# Side-chain replacements in a minibinder against MobB

The surface of MobB covered by this binder was largely hydrophobic: leucines, methionines and phenylalanines from strands, loops and a helix, with lysines alongside. The target, from Bacillaceae, is molybdopterin-guanine dinucleotide biosynthesis protein MobB, and the binder was a helical design of 79 residues.

Target sequence: MQICQIAGYKNTGKTTLMNQLIHYFSAQNLKVASLKHHGHGGEPDKVRGSDSSKHLESGSLMSGVQGEEQTQLTLQMPFELETLVNLYEKFPLDLLLIEGYKKAHYRKIVLIKNEAEVSLLREISNIIAIGTWDMKWLENQEYPVFDMNHLHKDISALADYIRRDF

Starting binder: MTEKKRKLARKFLKMLLRLGRKLMRKDLREKRKKYRKLRRQGGKGMSIEEIDAKLAQIEKDKKDFEKSYKKSMKEAEKI

Computed backbone of the complex, before any changes:
Amino acid sequence: MQICQIAGYKNTGKTTLMNQLIHYFSAQNLKVASLKHHGHGGEPDKVRGSDSSKHLESGSLMSGVQGEEQTQLTLQMPFELETLVNLYEKFPLDLLLIEGYKKAHYRKIVLIKNEAEVSLLREISNIIAIGTWDMKWLENQEYPVFDMNHLHKDISALADYIRRDF
Amino acid sequence: MTEKKRKLARKFLKMLLRLGRKLMRKDLREKRKKYRKLRRQGGKGMSIEEIDAKLAQIEKDKKDFEKSYKKSMKEAEKI
Repeated sequence: MQICQIAGYKNTGKTTLMNQLIHYFSAQNLKVASLKHHGHGGEPDKVRGSDSSKHLESGSLMSGVQGEEQTQLTLQMPFELETLVNLYEKFPLDLLLIEGYKKAHYRKIVLIKNEAEVSLLREISNIIAIGTWDMKWLENQEYPVFDMNHLHKDISALADYIRRDF
Repeated sequence: MTEKKRKLARKFLKMLLRLGRKLMRKDLREKRKKYRKLRRQGGKGMSIEEIDAKLAQIEKDKKDFEKSYKKSMKEAEKI
């Protein structure tokens, strides 16, 4: 299993890039998995009005929802990123895409929204590419830089770049 | 986290690790079956040497996976 992170501050387009990469790689018949860090503190957003949300609010330690083709399990306990990655690695998966966890050391794409965020590049390890909404702020970077405004046109080239080291 | 919650977390993580192992072993068996079939058919666009190299890699991947699995089970006990 290969691992790639998408890191950056709030509202940099991480979810947009995640979704486009998942779609592209899945269309290539890769077995893709994903993981997201909830970066606002507290717990992930609940499905409003669901019975499993009511079970958890009532004090269940674990709640499940069984659909026709999907199973959801919610546990009221934390796991470290490395523990979750090691769990994913036990499944027959080709790629794990991780949204966030900017302090982790996996290969990552970093998204930069504006000039104020450029200092993040000094705090992040294992950068393979940088995405931005305005290319002028990232001139003279040692990493490949791509324009998020052209993502729909450039997704195949970016995906092939990520896959190059598979 | 209370000891009761840690015990549940360990049990749940181990159950998921066992599920992952079952699915991975199935996947490796399917790949091996594919290349054994190609070998019986005379290679069909792939040399016998290339097929035998793929079969050897699958056995190595199985051994490496089982070592990784045992390590992850031991680490799960430390939660």

The binder's first helix lay along the hydrophobic patch, while its second ran past target Lys90. All structures and effects described here were computed, not measured. Each variant was compared with the parent sequence, meaning the best design up to that point.

## Leu13Ala/Ser68Asn

Binder Leu13 rested against target Thr83 and Leu87, and binder Ser68 hydrogen-bonded to target Lys90. The predicted verdict on Leu13Ala/Ser68Asn was reduced binding. No reliable bound arrangement emerged. Lost hydrophobic bulk or a disturbed hydrogen bond could each have been responsible.

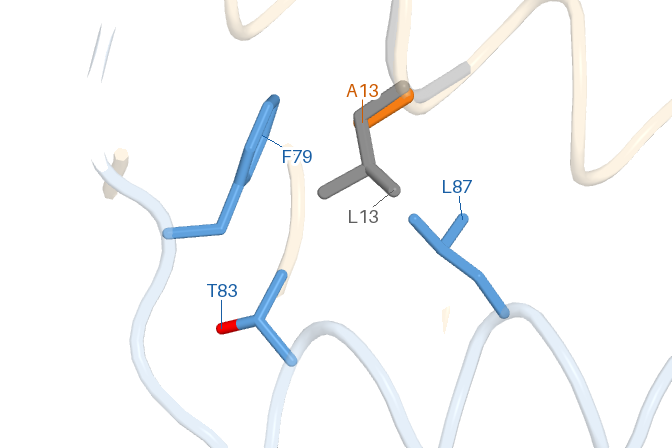
Leu13Ala beside target Phe79, Thr83 and Leu87, with the old side chain gray, the new one orange and target residues blue. These views use one predicted model apiece and draw its polar contacts as dashes; the description keeps to bonds found in a majority of the models.

## Asp27Thr

Binder Asp27 formed a salt bridge with target Lys31 and leaned on Pro92. Introducing Asp27Thr was predicted to lower binding, and the binder's placement became uncertain. Threonine is uncharged, so losing the salt bridge was a plausible cause.

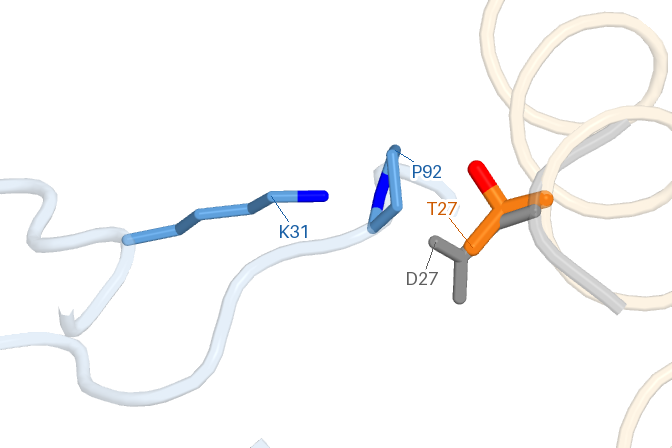
Asp27Thr with target Lys31 and Pro92.

## Lys5Gln

Binder Lys5 lay against target Leu61. With Lys5Gln, predicted affinity roughly matched that of the parent sequence. Glutamine only grazed Leu61, Gln76 and Met77, while binder Tyr69 settled against target Lys90. The positive charge at position 5 seemed dispensable.

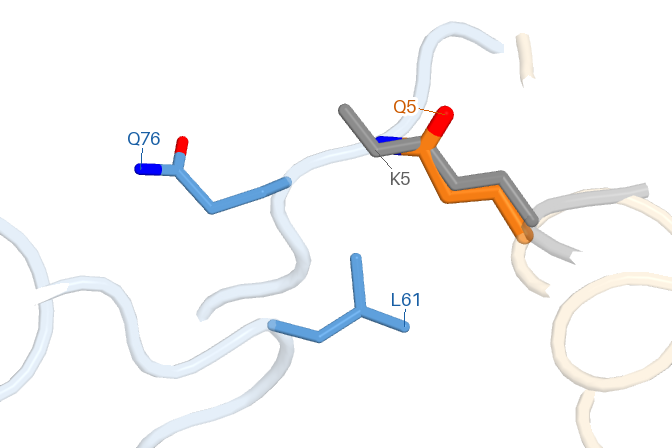
Lys5Gln with target Leu61 and Gln76.

## Phe65Tyr

Binder Phe65, on the second helix, packed against target Lys90. Phe65Tyr was evaluated for its effect on binding, and the computed call was favorable. Tyrosine kept the packing and added a hydrogen bond to the backbone of Lys90, probably the source of the gain, since the replacement adds only a hydroxyl. Tyr65 joined the parent sequence.

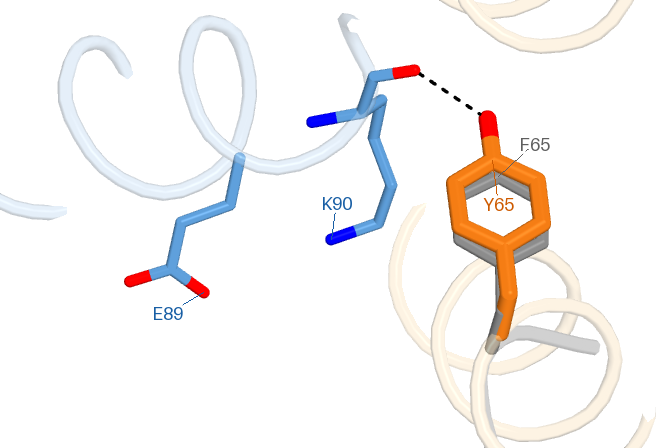
Phe65Tyr with target Glu89 and Lys90.

## Leu13Gly

This variant replaced binder Leu13 alone, the residue sitting on target Thr83 and Leu87. Summed up briefly, the prediction for Leu13Gly was much worse. The complex could not be modelled with confidence. Glycine removes the side chain and tends to destabilize helices; together with the earlier alanine variant, this suggested a need for hydrophobic bulk here.

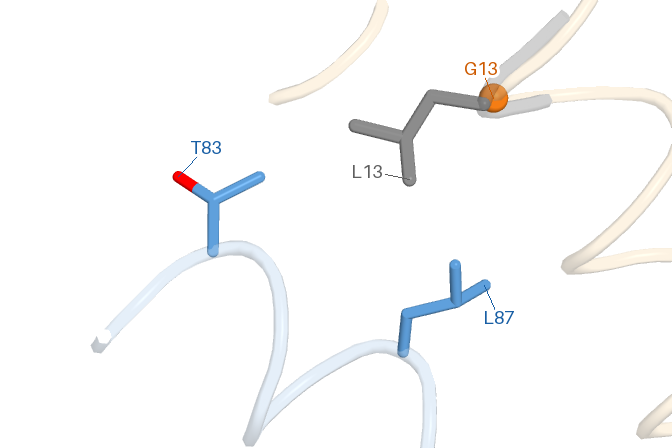
Leu13Gly with target Thr83 and Leu87.

## Leu8Met/Gly20Ala

Binder Leu8 touched target Leu61 and Met77, while binder Gly20 skimmed Lys90, Phe91 and Pro92. As far as predicted binding went, Leu8Met/Gly20Ala was neutral. Met8 retained only Leu61, Ala20 packed against Lys90 and Phe91, and binder Leu19 lost Phe91. The gains and losses may have cancelled.

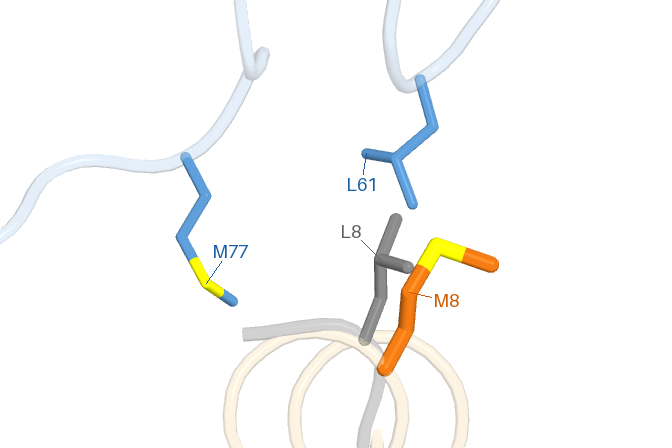
Leu8Met with target Leu61 and Met77.

## Glu75Asp

Binder Glu75, on the second helix, had no lasting contact with the target. The predicted verdict on Glu75Asp was essentially unchanged binding. Aspartate made no lasting contact either, so shortening this acid probably left the interface alone.

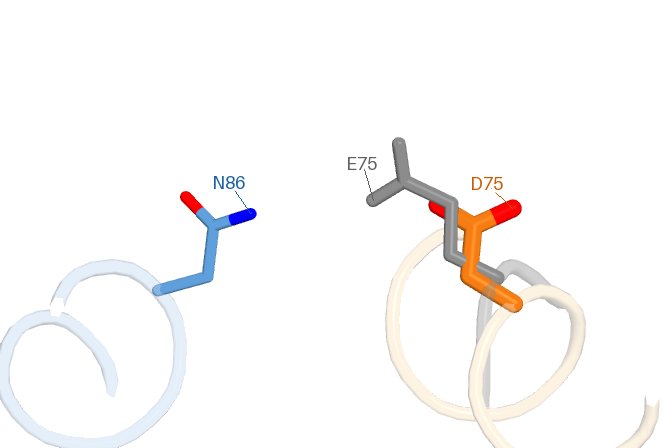
Glu75Asp with target Asn86.

## Ser72Arg

Binder Ser72 hydrogen-bonded to target Lys90. Introducing Ser72Arg was predicted to lower binding sharply, leaving no dependable picture of the complex. Arginine is far larger than serine and shares lysine's positive charge, so crowding and repulsion were both likely.

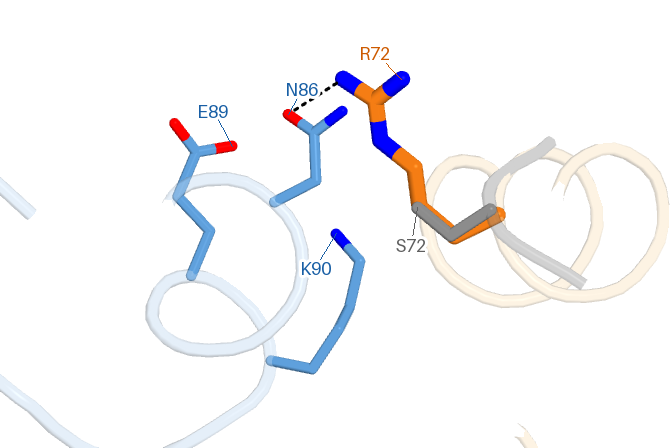
Ser72Arg with target Asn86, Glu89 and Lys90.

## Leu17Phe/Tyr69Ile

Binder Leu17 packed against target Leu87 and Lys90, and binder Tyr69 only brushed Lys90. With Leu17Phe/Tyr69Ile, predicted affinity rose above that of the parent sequence.

Phe17 kept both partners and reached Asn86, while Ile69 packed against Lys90. Elsewhere, binder Ala9, Phe12 and Leu13 lost touch with target Met77, Leu73 and Leu87, respectively. A snugger fit around the hydrocarbon stem of Lys90 may have outweighed those losses, though neither replacement could be credited alone. Both were carried forward.

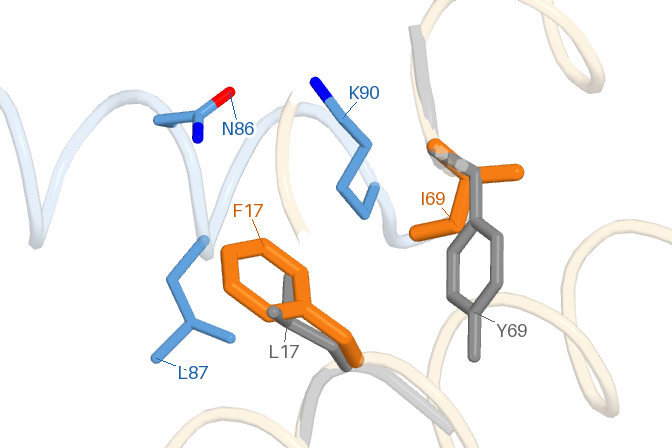
Leu17Phe/Tyr69Ile with target Asn86, Leu87 and Lys90.

## Ile79Leu

Ile79, the binder's last residue, sat in a loop without steady target contact. When Ile79Leu was evaluated, the computed call was neutral. Leucine also stayed unengaged, as might be expected for a similar side chain at the end of the chain.

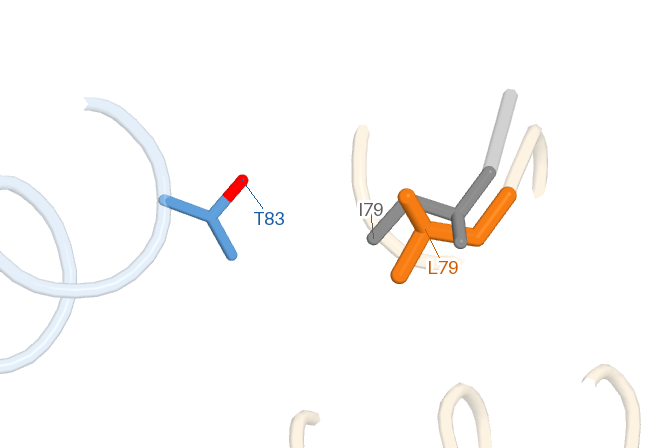
Ile79Leu with target Thr83.

## Phe17Ile/Ile69Tyr

Binder Phe17 covered target Asn86, Leu87 and Lys90, with binder Ile69 also against Lys90. In short, Phe17Ile/Ile69Tyr was predicted to be far worse.

Ile17 held only Lys90, and Tyr69 scarcely reached it. Binder Phe12 and Leu13 regained target Leu73 and Leu87, but Leu13 lost Phe79, and binder Lys5 lost a hydrogen bond it had been making to the backbone of target Gln76. Isoleucine, branched close to the backbone, may have filled position 17 poorly, although the reversal at position 69 could also have contributed.

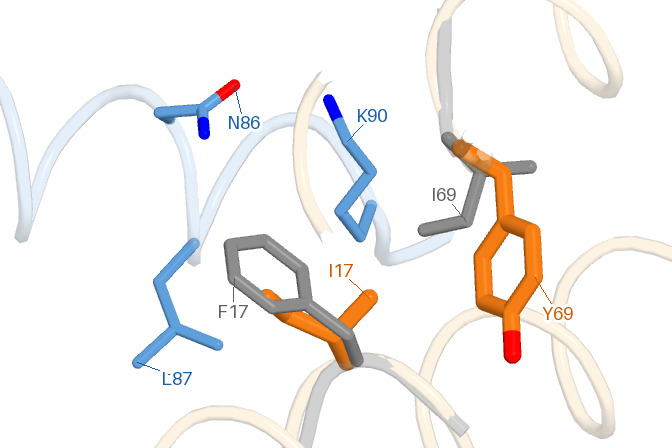
Phe17Ile/Ile69Tyr with target Asn86, Leu87 and Lys90.

## Asp27Tyr

Binder Asp27 still paired with target Lys31 and touched Pro92. As far as predicted binding went, Asp27Tyr was strongly detrimental. Tyrosine kept the Pro92 contact but lost the salt bridge. As with threonine, an uncharged side chain apparently could not stand in for the acid.

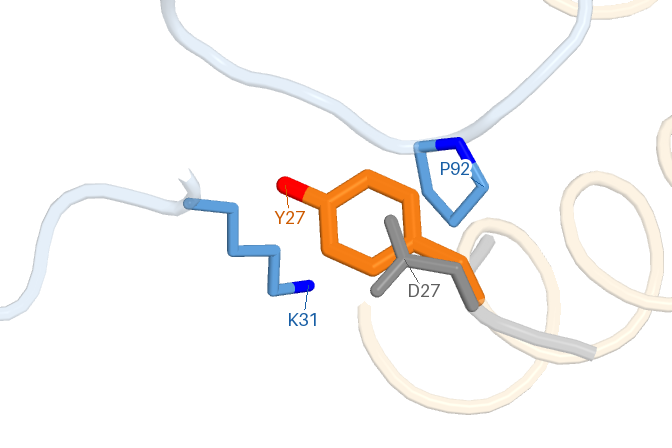
Asp27Tyr with target Lys31 and Pro92.

## Leu23Phe/Asp27Glu

Binder Leu23 rested on target Phe91 and Pro92, one helical turn from the Asp27 salt bridge to target Lys31. The predicted verdict on Leu23Phe/Asp27Glu was reduced binding. Both new residues kept their predecessors' contacts, including the salt bridge, and binder Phe12 gained target Leu73. The contacts therefore did not explain the decline, and either larger side chain may have fitted less comfortably.

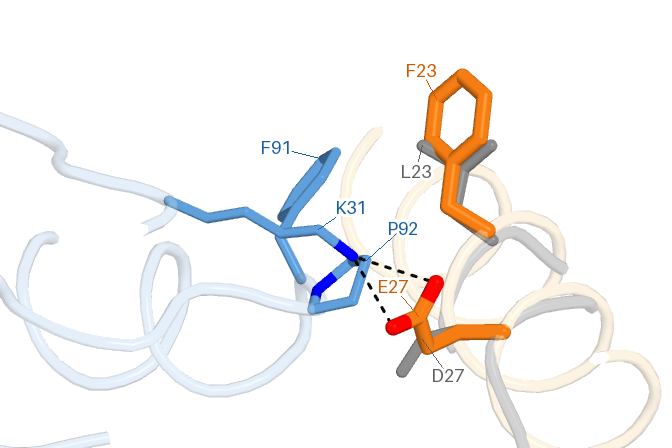
Leu23Phe/Asp27Glu with target Lys31, Phe91 and Pro92.

## Leu8Ala/Leu16Met

Binder Leu8 lay on target Leu61 and Met77, and binder Leu16 on Leu87. Introducing Leu8Ala/Leu16Met was predicted to raise binding. Ala8 kept only Leu61, while Met16 spanned Leu87 and Phe91; binder Phe17 lost Asn86. Methionine's longer, flexible chain may have suited this hydrophobic stretch, but its effect was not tested separately. Both replacements entered the parent sequence.

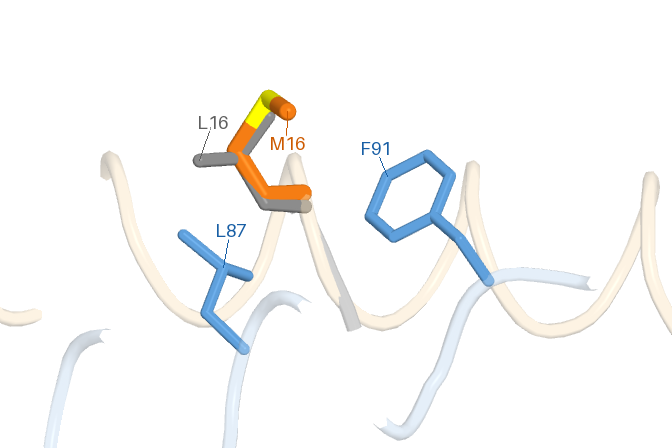
Leu16Met with target Leu87 and Phe91.

## Lys5Phe/Ser68Thr

Binder Lys5 touched target Leu61 and hydrogen-bonded to the Gln76 backbone, while binder Ser68 hydrogen-bonded to Lys90. With Lys5Phe/Ser68Thr, predicted affinity fell far below that of the parent sequence. No trustworthy binding position was found. Phenylalanine's side chain cannot make lysine's hydrogen bond, and threonine's extra methyl might have crowded Lys90; either could have mattered.

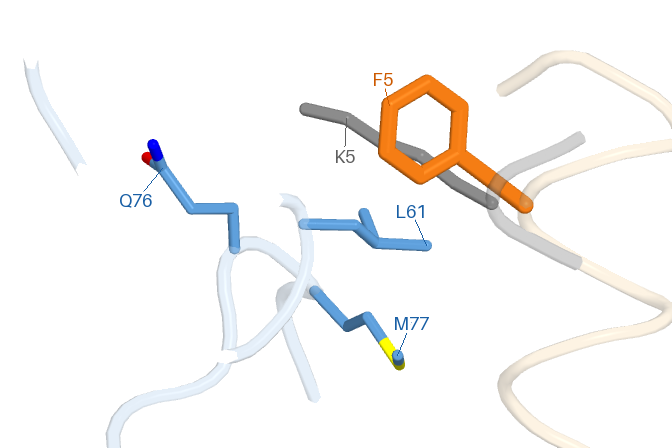
Lys5Phe with target Leu61, Gln76 and Met77.

## Ala8Gly/Ala9Gly

Binder Ala8 sat against target Leu61, and binder Ala9 against Phe79. Ala8Gly/Ala9Gly was evaluated, and the computed call was unfavorable. Gly8 hardly reached Leu61, Gly9 only brushed Met77 and Phe79, and binder Lys5 lost its hydrogen bond to target Gln76. Adjacent glycines probably loosened the helix as well as thinning its packing.

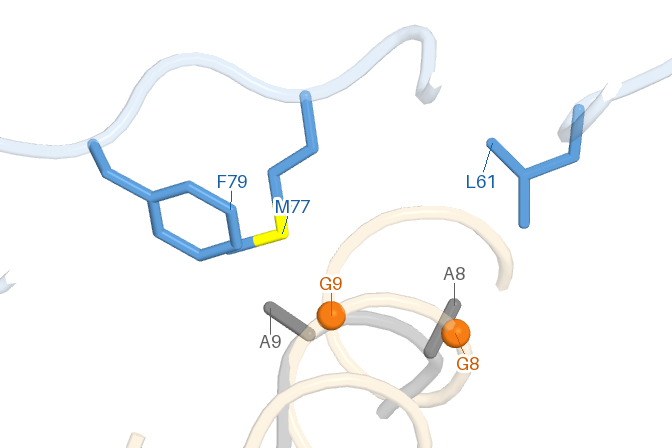
Ala8Gly/Ala9Gly with target Leu61, Met77 and Phe79.

## The resulting design

The best design carried Leu8Ala/Leu16Met/Leu17Phe/Phe65Tyr/Tyr69Ile. Its interface was confidently modelled, and its predicted binding was far better than at the start.

Final binder: MTEKKRKAARKFLKMMFRLGRKLMRKDLREKRKKYRKLRRQGGKGMSIEEIDAKLAQIEKDKKDYEKSIKKSMKEAEKI

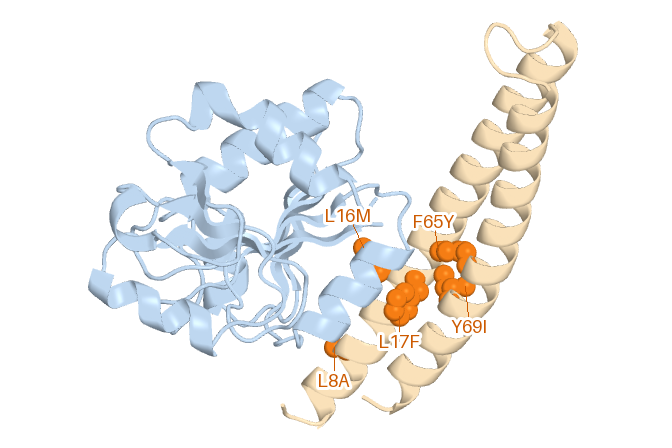
The whole final complex, with the target pale blue, the binder pale orange and side chains that differ from the start as orange spheres.

## What MobB wants from a binder

The predictions favored a hydrophobic face on the binder's first helix. Phe12 covered target Met62, Leu75 and Phe79; Leu13 met Phe79 and Thr83; Met16 and Phe17 shared Leu87; and Leu19, Leu23 and Met24 lay on Phe91. Alanine sufficed at binder positions 8 and 9. At position 27, aspartate was preferred opposite target Lys31.

Around target Lys90, they favored both packing and hydrogen bonds: Phe17 and Ile69 against the lysine, Tyr65 reaching its backbone, and small serines at 68 and 72. Both variants that altered Ser68 fared worse, though each carried another replacement.

The changes to avoid, as predicted, were glycine at binder position 13 or at 8 and 9 together, an uncharged residue at 27, arginine at 72, and Ile17 combined with Tyr69. Conservative replacements at 75 and 79, outside the interface, made little predicted difference.